# A nanobody against an Emiliania huxleyi kinase-domain protein

The target was a protein kinase domain-containing protein from Emiliania huxleyi.

Target sequence: LTGMTGSLRYMAPEVALSQPYNHKAEVFSFTSLLYHMLSRRKPFEFMTPSVFLREACRGGNRPPLGKAWPAQLRGLVAAGWSAELAERPEFEAVVRALEAMPRE

Starting nanobody, numbered sequentially along the chain: QVQLQESGGGLVQAGGSLRLSCVASGRTSSIYAAVWFRQAPGKERKFVAAIMRSVTLYAESVKGRFTISRDNAKNTVHLQMNSLKPEDTAVYYCHSLFYDDDDFYWGKGTQVTVSS

Backbone model:
Amino acid sequence: LTGMTGSLRYMAPEVALSQPYNHKAEVFSFTSLLYHMLSRRKPFEFMTPSVFLREACRGGNRPPLGKAWPAQLRGLVAAGWSAELAERPEFEAVVRALEAMPRE
Amino acid sequence: QVQLQESGGGLVQAGGSLRLSCVASGRTSSIYAAVWFRQAPGKERKFVAAIMRSVTLYAESVKGRFTISRDNAKNTVHLQMNSLKPEDTAVYYCHSLFYDDDDFYWGKGTQVTVSS
């Protein structure tokens, strides 16, 4: 298997780049899980490991957010995917987003 | 070919306990993340609990009563449900992501019925 694995695809940039991290790294990872459920598409779909590291981790590129998503969820995903740890929400906000996720 | 099977549901009196299991069959790596959802009759599917690596999250309605856990040696996710209430009545679905596979896999659901 030569493609990007689930573990890399869901890693926060600082973890993937072997940089210092805290619990906000896990917030990024759960944000990617939320994105997958909201969009029904893999986060960073079609990226190879080297493209993921270059474009998403170093370059800060993110998948486009669904225009039909509730504004709260779009905002939560945008914030949870911030390169800045302090701008990422705490887990309580992630739980509220999971609870608010569209149900089919 | 990966298949998920939920089990452990059934009929229980309010205040009782059930332990749900979600077992992966087929050739898979360890479970990376898992999510439980539930769907009451005529209602929308709702989030219950999630685990990714060592971090667990719970819906407010179940926090303190339910515990999600993972046994990677057996490729099994559990949901321990204590202090059950009639509003917990639903079909519970397991949704898992594995380290060497980019797709989520869905279970077929297990019925939990809590009588008052």

All structures were computed, and each effect came from comparing predicted interfaces rather than from measurement.

## Trial 1: L57Y

The binder's L57, in CDR2, lay against F30, F91 and V95, a hydrophobic patch on the target's helices. The predicted affinity conferred by L57Y trailed far behind that of the baseline, the best design so far, which was retained. Tyrosine reached F30 and F91 but not V95, and the binder shifted, pulling its V55 off both target rings. The larger side chain probably did not fit.

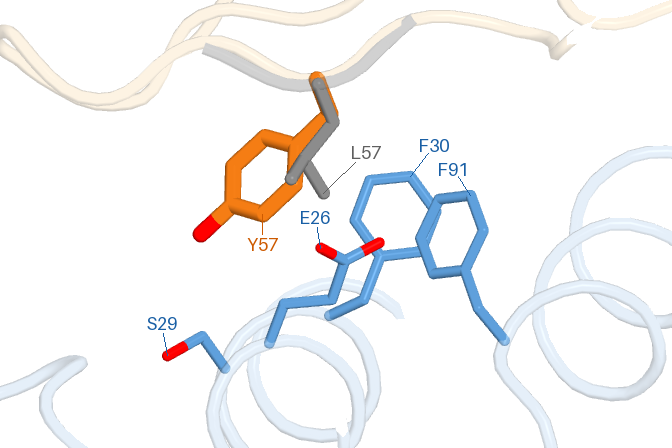
L57Y near target E26, S29, F30 and F91, with the old binder overlaid on the new pose (old side chain gray, new orange, target residues blue). Each close-up shows one of several predicted models, with close polar atoms joined by dashes; the text counts only contacts that most of the models share.

## Trial 2: Y32G

In CDR1, Y32 rested on the target's S7 and Y10. The Y32G variant's modelled grip was about as tight as before, and the baseline stood. Glycine made no lasting contact, while small gains and losses appeared elsewhere. The aromatic ring therefore seemed dispensable.

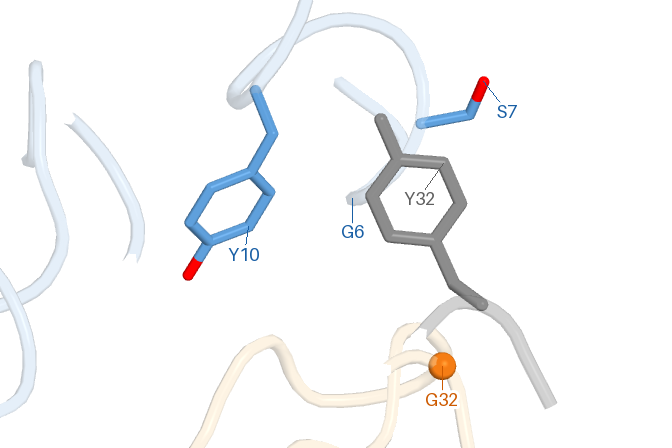
Y32G beside target G6, S7 and Y10.

## Trial 3: L57P

Proline replaced the leucine touching target F30, F91 and V95. Incorporating L57P was predicted to reduce affinity, and it was discarded. Proline kept only F91, and the binder's framework residue F47 slid from target L98 and E99 to V95. The compact ring probably covered too little of the patch.

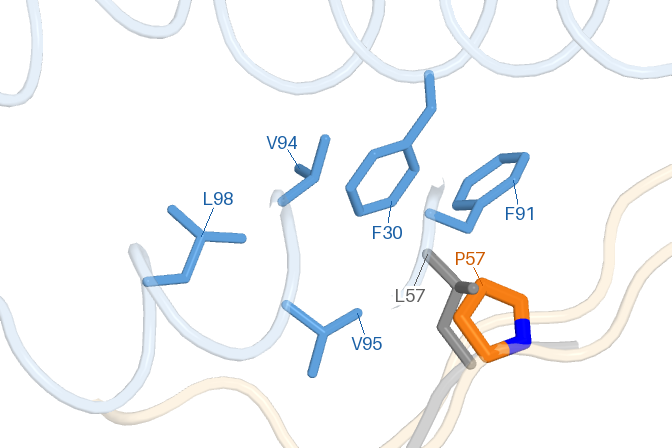
L57P among target F30, F91, V94, V95 and L98.

## Trial 4: A59D + F104Y

A59 in CDR2 sat against target E99, and F104 in CDR3 against target L33 and H36. The variant's affinity was estimated to be far below the baseline's. No reliable binding arrangement emerged, so neither mutation was kept. Placing aspartate beside a glutamate may have caused repulsion, but its effect could not be separated from the tyrosine's.

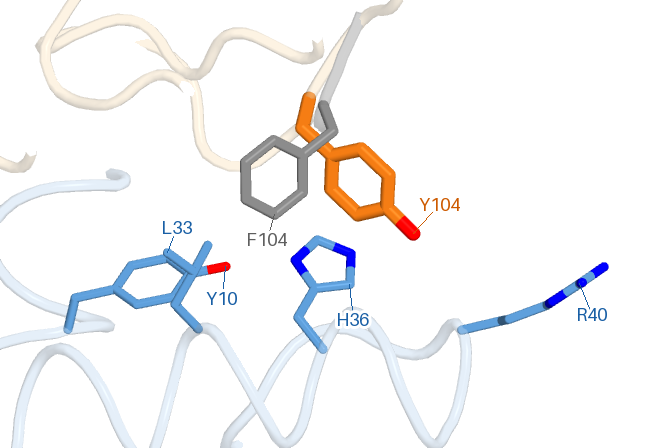
F104Y near target Y10, L33, H36 and R40, with the variant overlaid on the earlier pose.

## Trial 5: L57F

Phenylalanine took leucine's place on target F30, F91 and V95. The computed effect of L57F was strongly unfavorable for binding, and leucine stayed. The ring met E26, F30 and F91 but missed V95, and the binder moved, breaking the salt bridge from its R53 to target E26. Since phenylalanine lacks tyrosine's hydroxyl, ring bulk was the likelier problem in both cases.

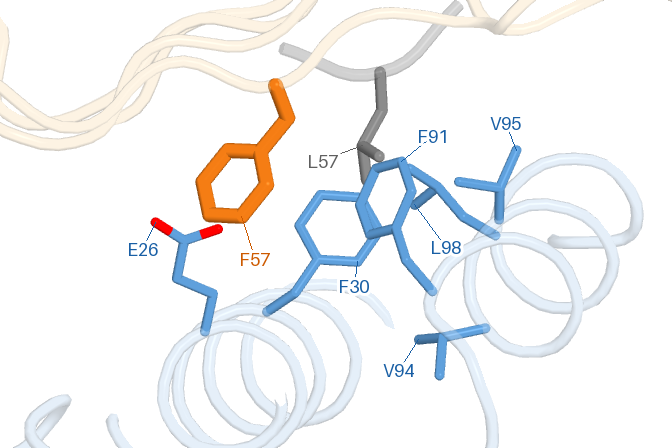
L57F among target E26, F30, F91, V94, V95 and L98.

## Trial 6: I31F + M52G + D100N

M52 in CDR2 covered target S29, F30 and L33, whereas I31 in CDR1 and D100 in CDR3 had no consistent partners. These mutations severely compromised predicted affinity and were dropped. G52 only grazed F30, and the other two positions remained unengaged. Lost packing at 52 was the likeliest cause, although it was not tested alone.

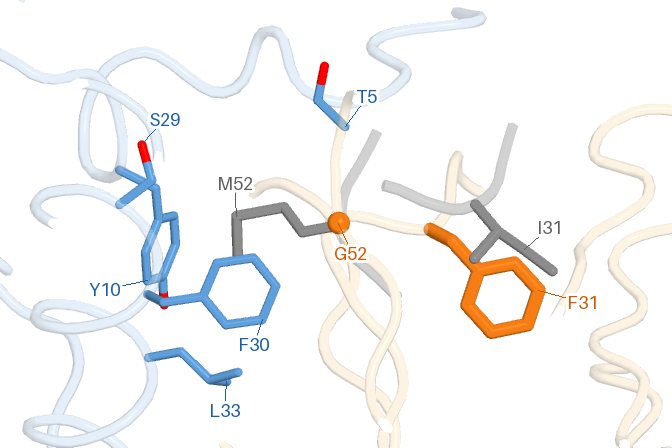
M52G and I31F with target T5, Y10, S29, F30 and L33.

## Trial 7: Y32Q + R53D

Y32 touched target S7 and Y10, while R53 in CDR2 formed a salt bridge with target E26 and a hydrogen bond to S29. The predicted affinity conferred by Y32Q + R53D exceeded the baseline's, and this variant became the new baseline.

Q32 kept Y10, and D53 had no stable contact. The binder's M52 gained target Y10, and its D102 gained a backbone hydrogen bond with target H36. These adjustments may have outweighed the lost salt bridge, but neither mutation could be credited individually.

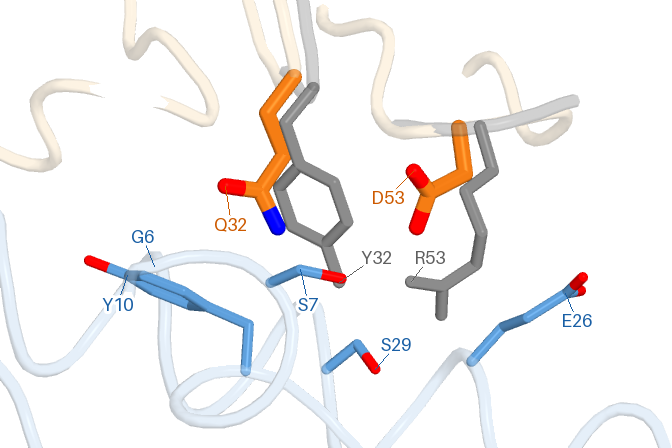
Y32Q and R53D with target G6, S7, Y10, E26 and S29.

## Trial 8: T28S + Q32Y + M52R

T28 in CDR1 had no regular partner, Q32 touched target Y10, and M52 spanned target Y10, S29, F30 and L33. The variant's modelled grip was much looser than before, and it was set aside. S28 stayed unengaged and Y32 met Y10. R52 paired with E26 and kept S29 and F30, but lost Y10 and L33. That exchange may have been costly here, though the accompanying mutations clouded the attribution.

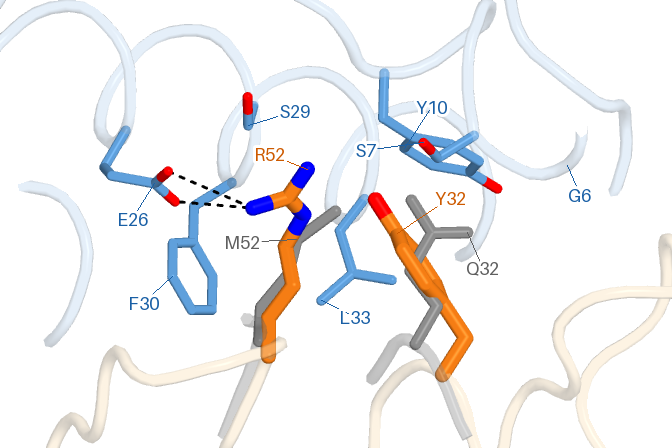
M52R and Q32Y with target G6, S7, Y10, E26, S29, F30 and L33.

## Trial 9: D102W + F104Q

In CDR3, D102 formed salt bridges with target R9 and K42 besides its backbone bond with H36, and F104 lay on target L33, H36 and M37. Incorporating both mutations was predicted to reduce affinity, leaving the baseline unchanged. W102 lay along target R40, R41, K42 and E45, while Q104 hydrogen-bonded to the backbone of H36 and M37. These contacts apparently did not repay the lost charge pairing and aromatic packing.

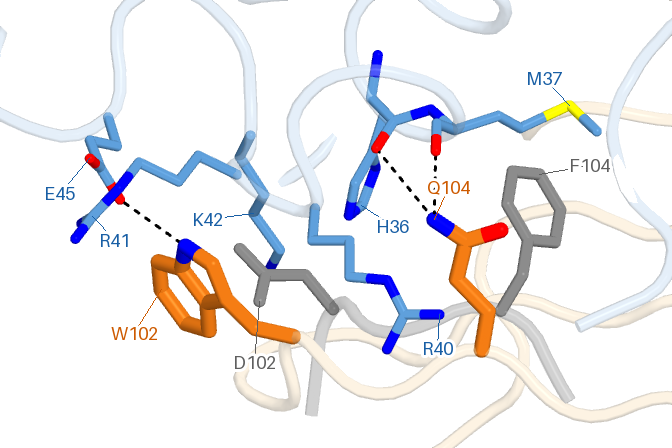
D102W and F104Q near target H36, M37, R40, R41, K42 and E45, with the old binder overlaid on the new pose.

## Trial 10: M52R

Here only M52, which touched target Y10, S29, F30 and L33, was changed. The M52R variant's affinity was estimated to be much lower than the baseline's, so methionine remained. Arginine paired with E26, hydrogen-bonded to S29 and touched Y10 and F30. However, it lost L33, and the binder's A59 and E60 let go of target E99. In this background, with aspartate next door at 53, the new polar bonds seemed to come at the expense of fit elsewhere.

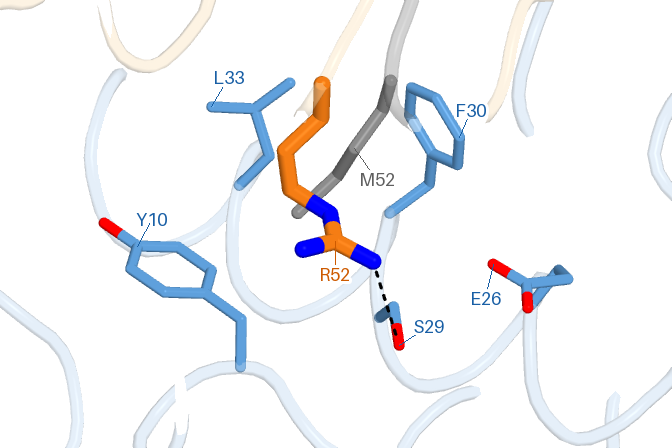
M52R with target Y10, E26, S29, F30 and L33.

## Trial 11: L57H + A59S + D103A

L57 occupied its hydrophobic patch, A59 touched target E99, and D103 in CDR3 formed a salt bridge with target K42. The combined effect was computed to be strongly unfavorable, and none was adopted. The binder shifted, with H57 hydrogen-bonding to target E26 and retaining only F91 from the patch. S59 and A103 had no firm contacts. Histidine's polar ring plausibly contributed to the decline.

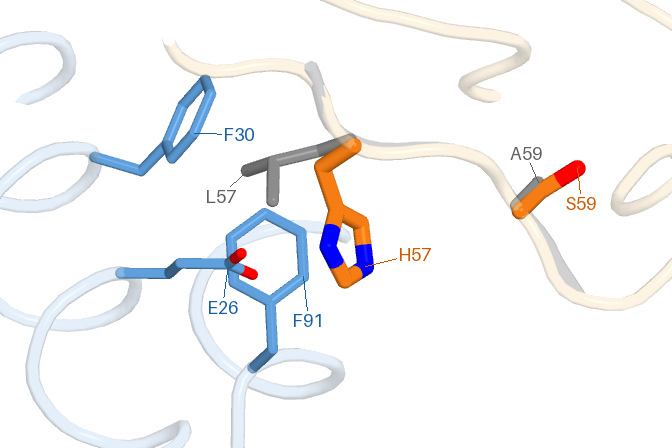
L57H and A59S near target E26, F30 and F91, with the old binder overlaid on the new pose.

## Trial 12: I51K + L57T + Y99W

I51 in CDR2 brushed target F30, L57 contacted target F30, F91 and V95, and Y99 in CDR3 rested on target S7. The mutations greatly compromised predicted affinity and were rejected. The variant could not be placed on the target with confidence. Added charge and polarity near the hydrophobic patch were possible causes, but no contacts were available to confirm this.

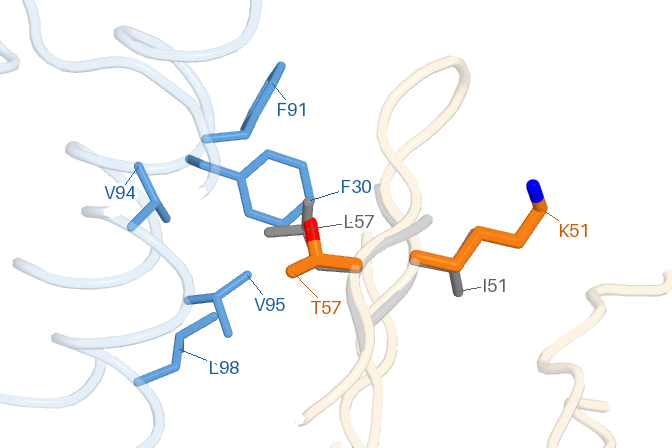
L57T and I51K near target F30, F91, V94, V95 and L98, with the variant overlaid on the earlier pose.

## Trial 13: A59G + L97M + F104Y

A59 touched target E99, L97 in CDR3 touched target Y10, and F104 covered target L33, H36 and M37. The predicted affinity conferred by the three mutations trailed that of the baseline, which was kept. M97 preserved the Y10 contact, but G59 scarcely reached E99 and Y104 lost L33. Thinner packing at these two sites may have accounted for the drop.

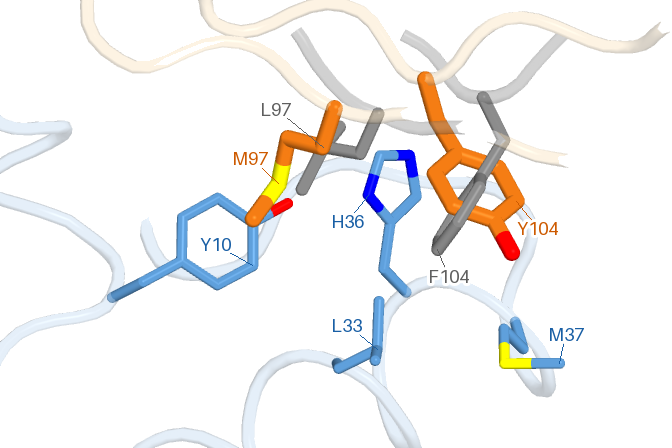
F104Y and L97M with target Y10, L33, H36 and M37.

## Trial 14: L57V

Valine, one carbon smaller, replaced the leucine on target F30, F91 and V95. The L57V variant's modelled grip was far looser than before, and it was not retained. Valine kept F91 and V95 but fell short of F30. Hydrophobicity alone was evidently insufficient, and leucine's reach and shape appeared to matter.

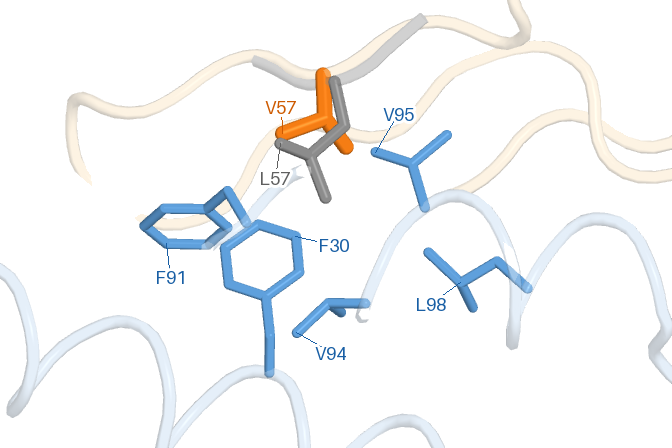
L57V among target F30, F91, V94, V95 and L98.

## Trial 15: D102A + F104N

D102 engaged target R9, H36 and K42, and F104 lay on target L33, H36 and M37. Incorporating D102A + F104N was expected to reduce affinity, and the baseline stood. The binder adopted a different pose, with A102 only skimming target R40 and N104 skimming M37 and R40. Removing polar and hydrophobic anchors together probably unseated CDR3.

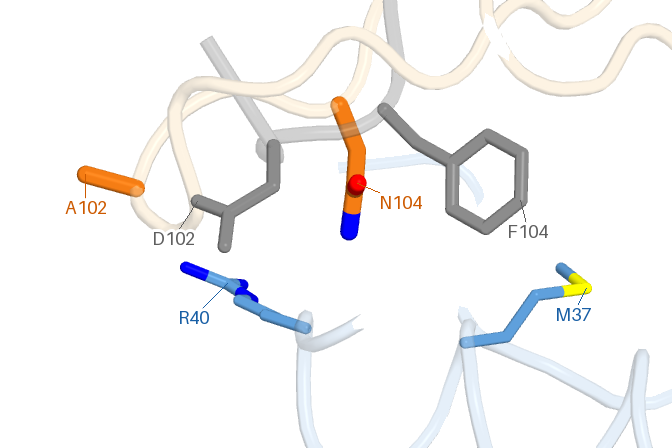
D102A and F104N near target M37 and R40, with the old binder overlaid on the new pose.

## Trial 16: H95N + D102I + D103S

Within CDR3, H95 had no persistent contact, D102 paired with target R9 and K42, and D103 also paired with K42. The variant's affinity was estimated to be far lower than the baseline's, and it was discarded. N95 and I102 made only glancing contact with target M37 and K42, respectively, and S103 had no steady partner. Isoleucine, unable to form side-chain hydrogen bonds, may have suited this basic surface poorly.

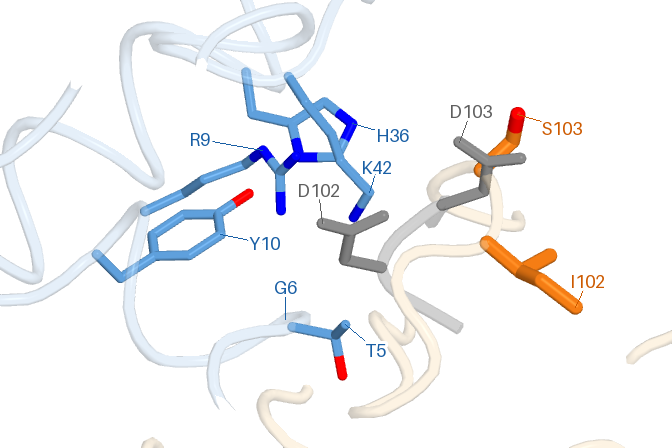
D102I and D103S with target T5, G6, R9, Y10, H36 and K42.

## Trial 17: D103A

This mutation alone removed D103's salt bridge with target K42. Its computed effect was roughly neutral for binding, so the baseline was unchanged. A103 lightly touched target H36 and K42. The binder's Y99 gained a backbone hydrogen bond with target G6, while D102 lost its bond with H36. The D103 salt bridge thus seemed to contribute little overall.

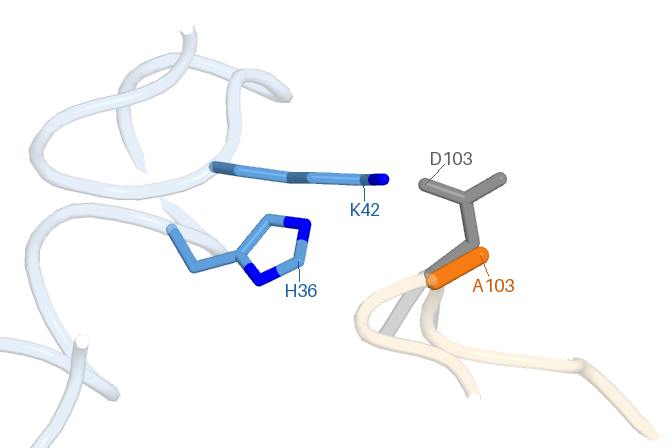
D103A beside target H36 and K42.

## Trial 18: D102S

D102 held salt bridges to target R9 and K42 and a backbone bond with H36. The D102S mutation boosted predicted affinity and entered the baseline. Serine hydrogen-bonded to R9 and maintained contact with H36 and K42, while the binder's Q32 and Y99 both gained hydrogen bonds to the backbone of target G6. A small polar residue may have let the loops settle closer, and a negative charge was apparently not essential.

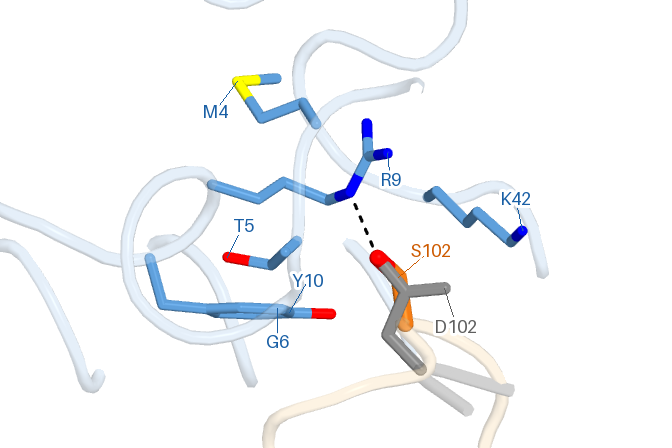
D102S with target M4, T5, G6, R9, Y10 and K42.

## Trial 19: M52R + D53R + S102D

M52 touched target Y10, S29, F30 and L33, D53 had no stable partner, and S102 engaged target R9, H36 and K42. The predicted affinity conferred by these mutations exceeded the baseline's, and all three were kept.

Both arginines formed salt bridges with target E26. R52 also hydrogen-bonded to S29 and lay against F30 and L33. D102 paired with R9 and now touched target T5 and Y10.

This variant differed from that of trial 10 only in having arginine instead of aspartate at 53, yet fared far better. The value of R52 therefore depended on its neighbor, perhaps because aspartate was repelled by E26 or diverted R52.

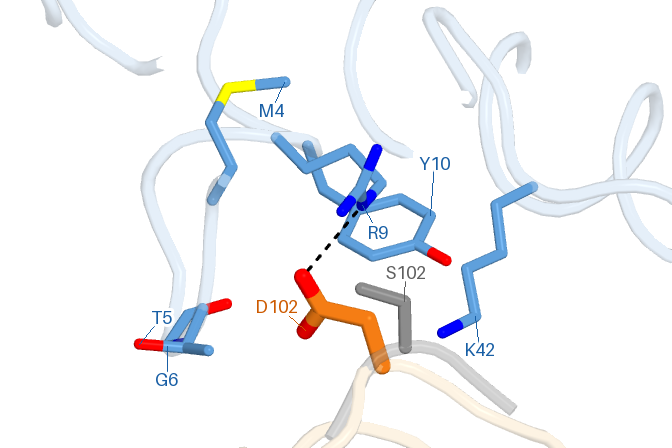
S102D with target M4, T5, G6, R9, Y10 and K42.

## The final design

The trial 19 variant was the best overall, with a confidently modelled interface and much higher predicted affinity than the start. Because positions 53 and 102 had reverted, its net change was only Y32Q + M52R.

Final sequence: QVQLQESGGGLVQAGGSLRLSCVASGRTSSIQAAVWFRQAPGKERKFVAAIRRSVTLYAESVKGRFTISRDNAKNTVHLQMNSLKPEDTAVYYCHSLFYDDDDFYWGKGTQVTVSS

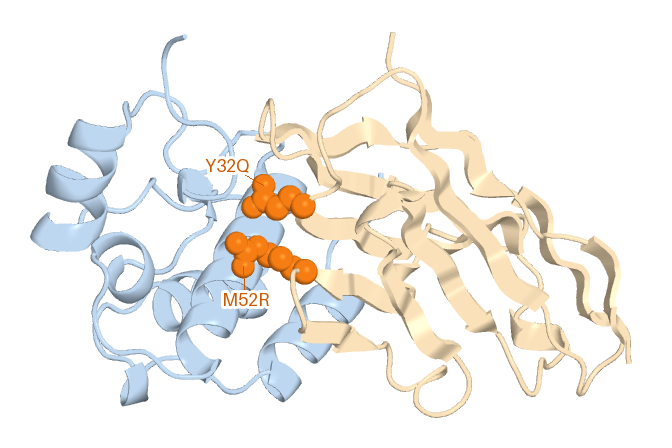
The whole final complex, with the target pale blue, the binder pale orange and side chains that differ from the start as orange spheres.

## What this target wants from a binder

The predictions favored leucine at binder position 57, spanning target F30, F91 and V95. Every replacement fared worse, whether aromatic or smaller, as did the polar ones tried in combinations. Beside this patch, they favored arginines at both 52 and 53, facing target E26, with R52 also covering F30 and L33. R52 next to D53 was a pairing to avoid.

In CDR3, they favored aspartate or serine at 102, near target R9, and phenylalanine at 104, against target L33, H36 and M37. Nonpolar residues at 102 and substitutes at 104 appeared only in poorer designs, as did replacements for A59 beside target E99, though always with other mutations.

The binder's framework residues F37 and F47, never varied, supplied further packing around target M37, L98 and M101. Positions 32 and 103 were more tolerant, with glutamine at 32 in the best design. Overall, the predictions favored closely fitted hydrophobic side chains on the helices, bordered by polar residues suited to both the target and their own neighbors.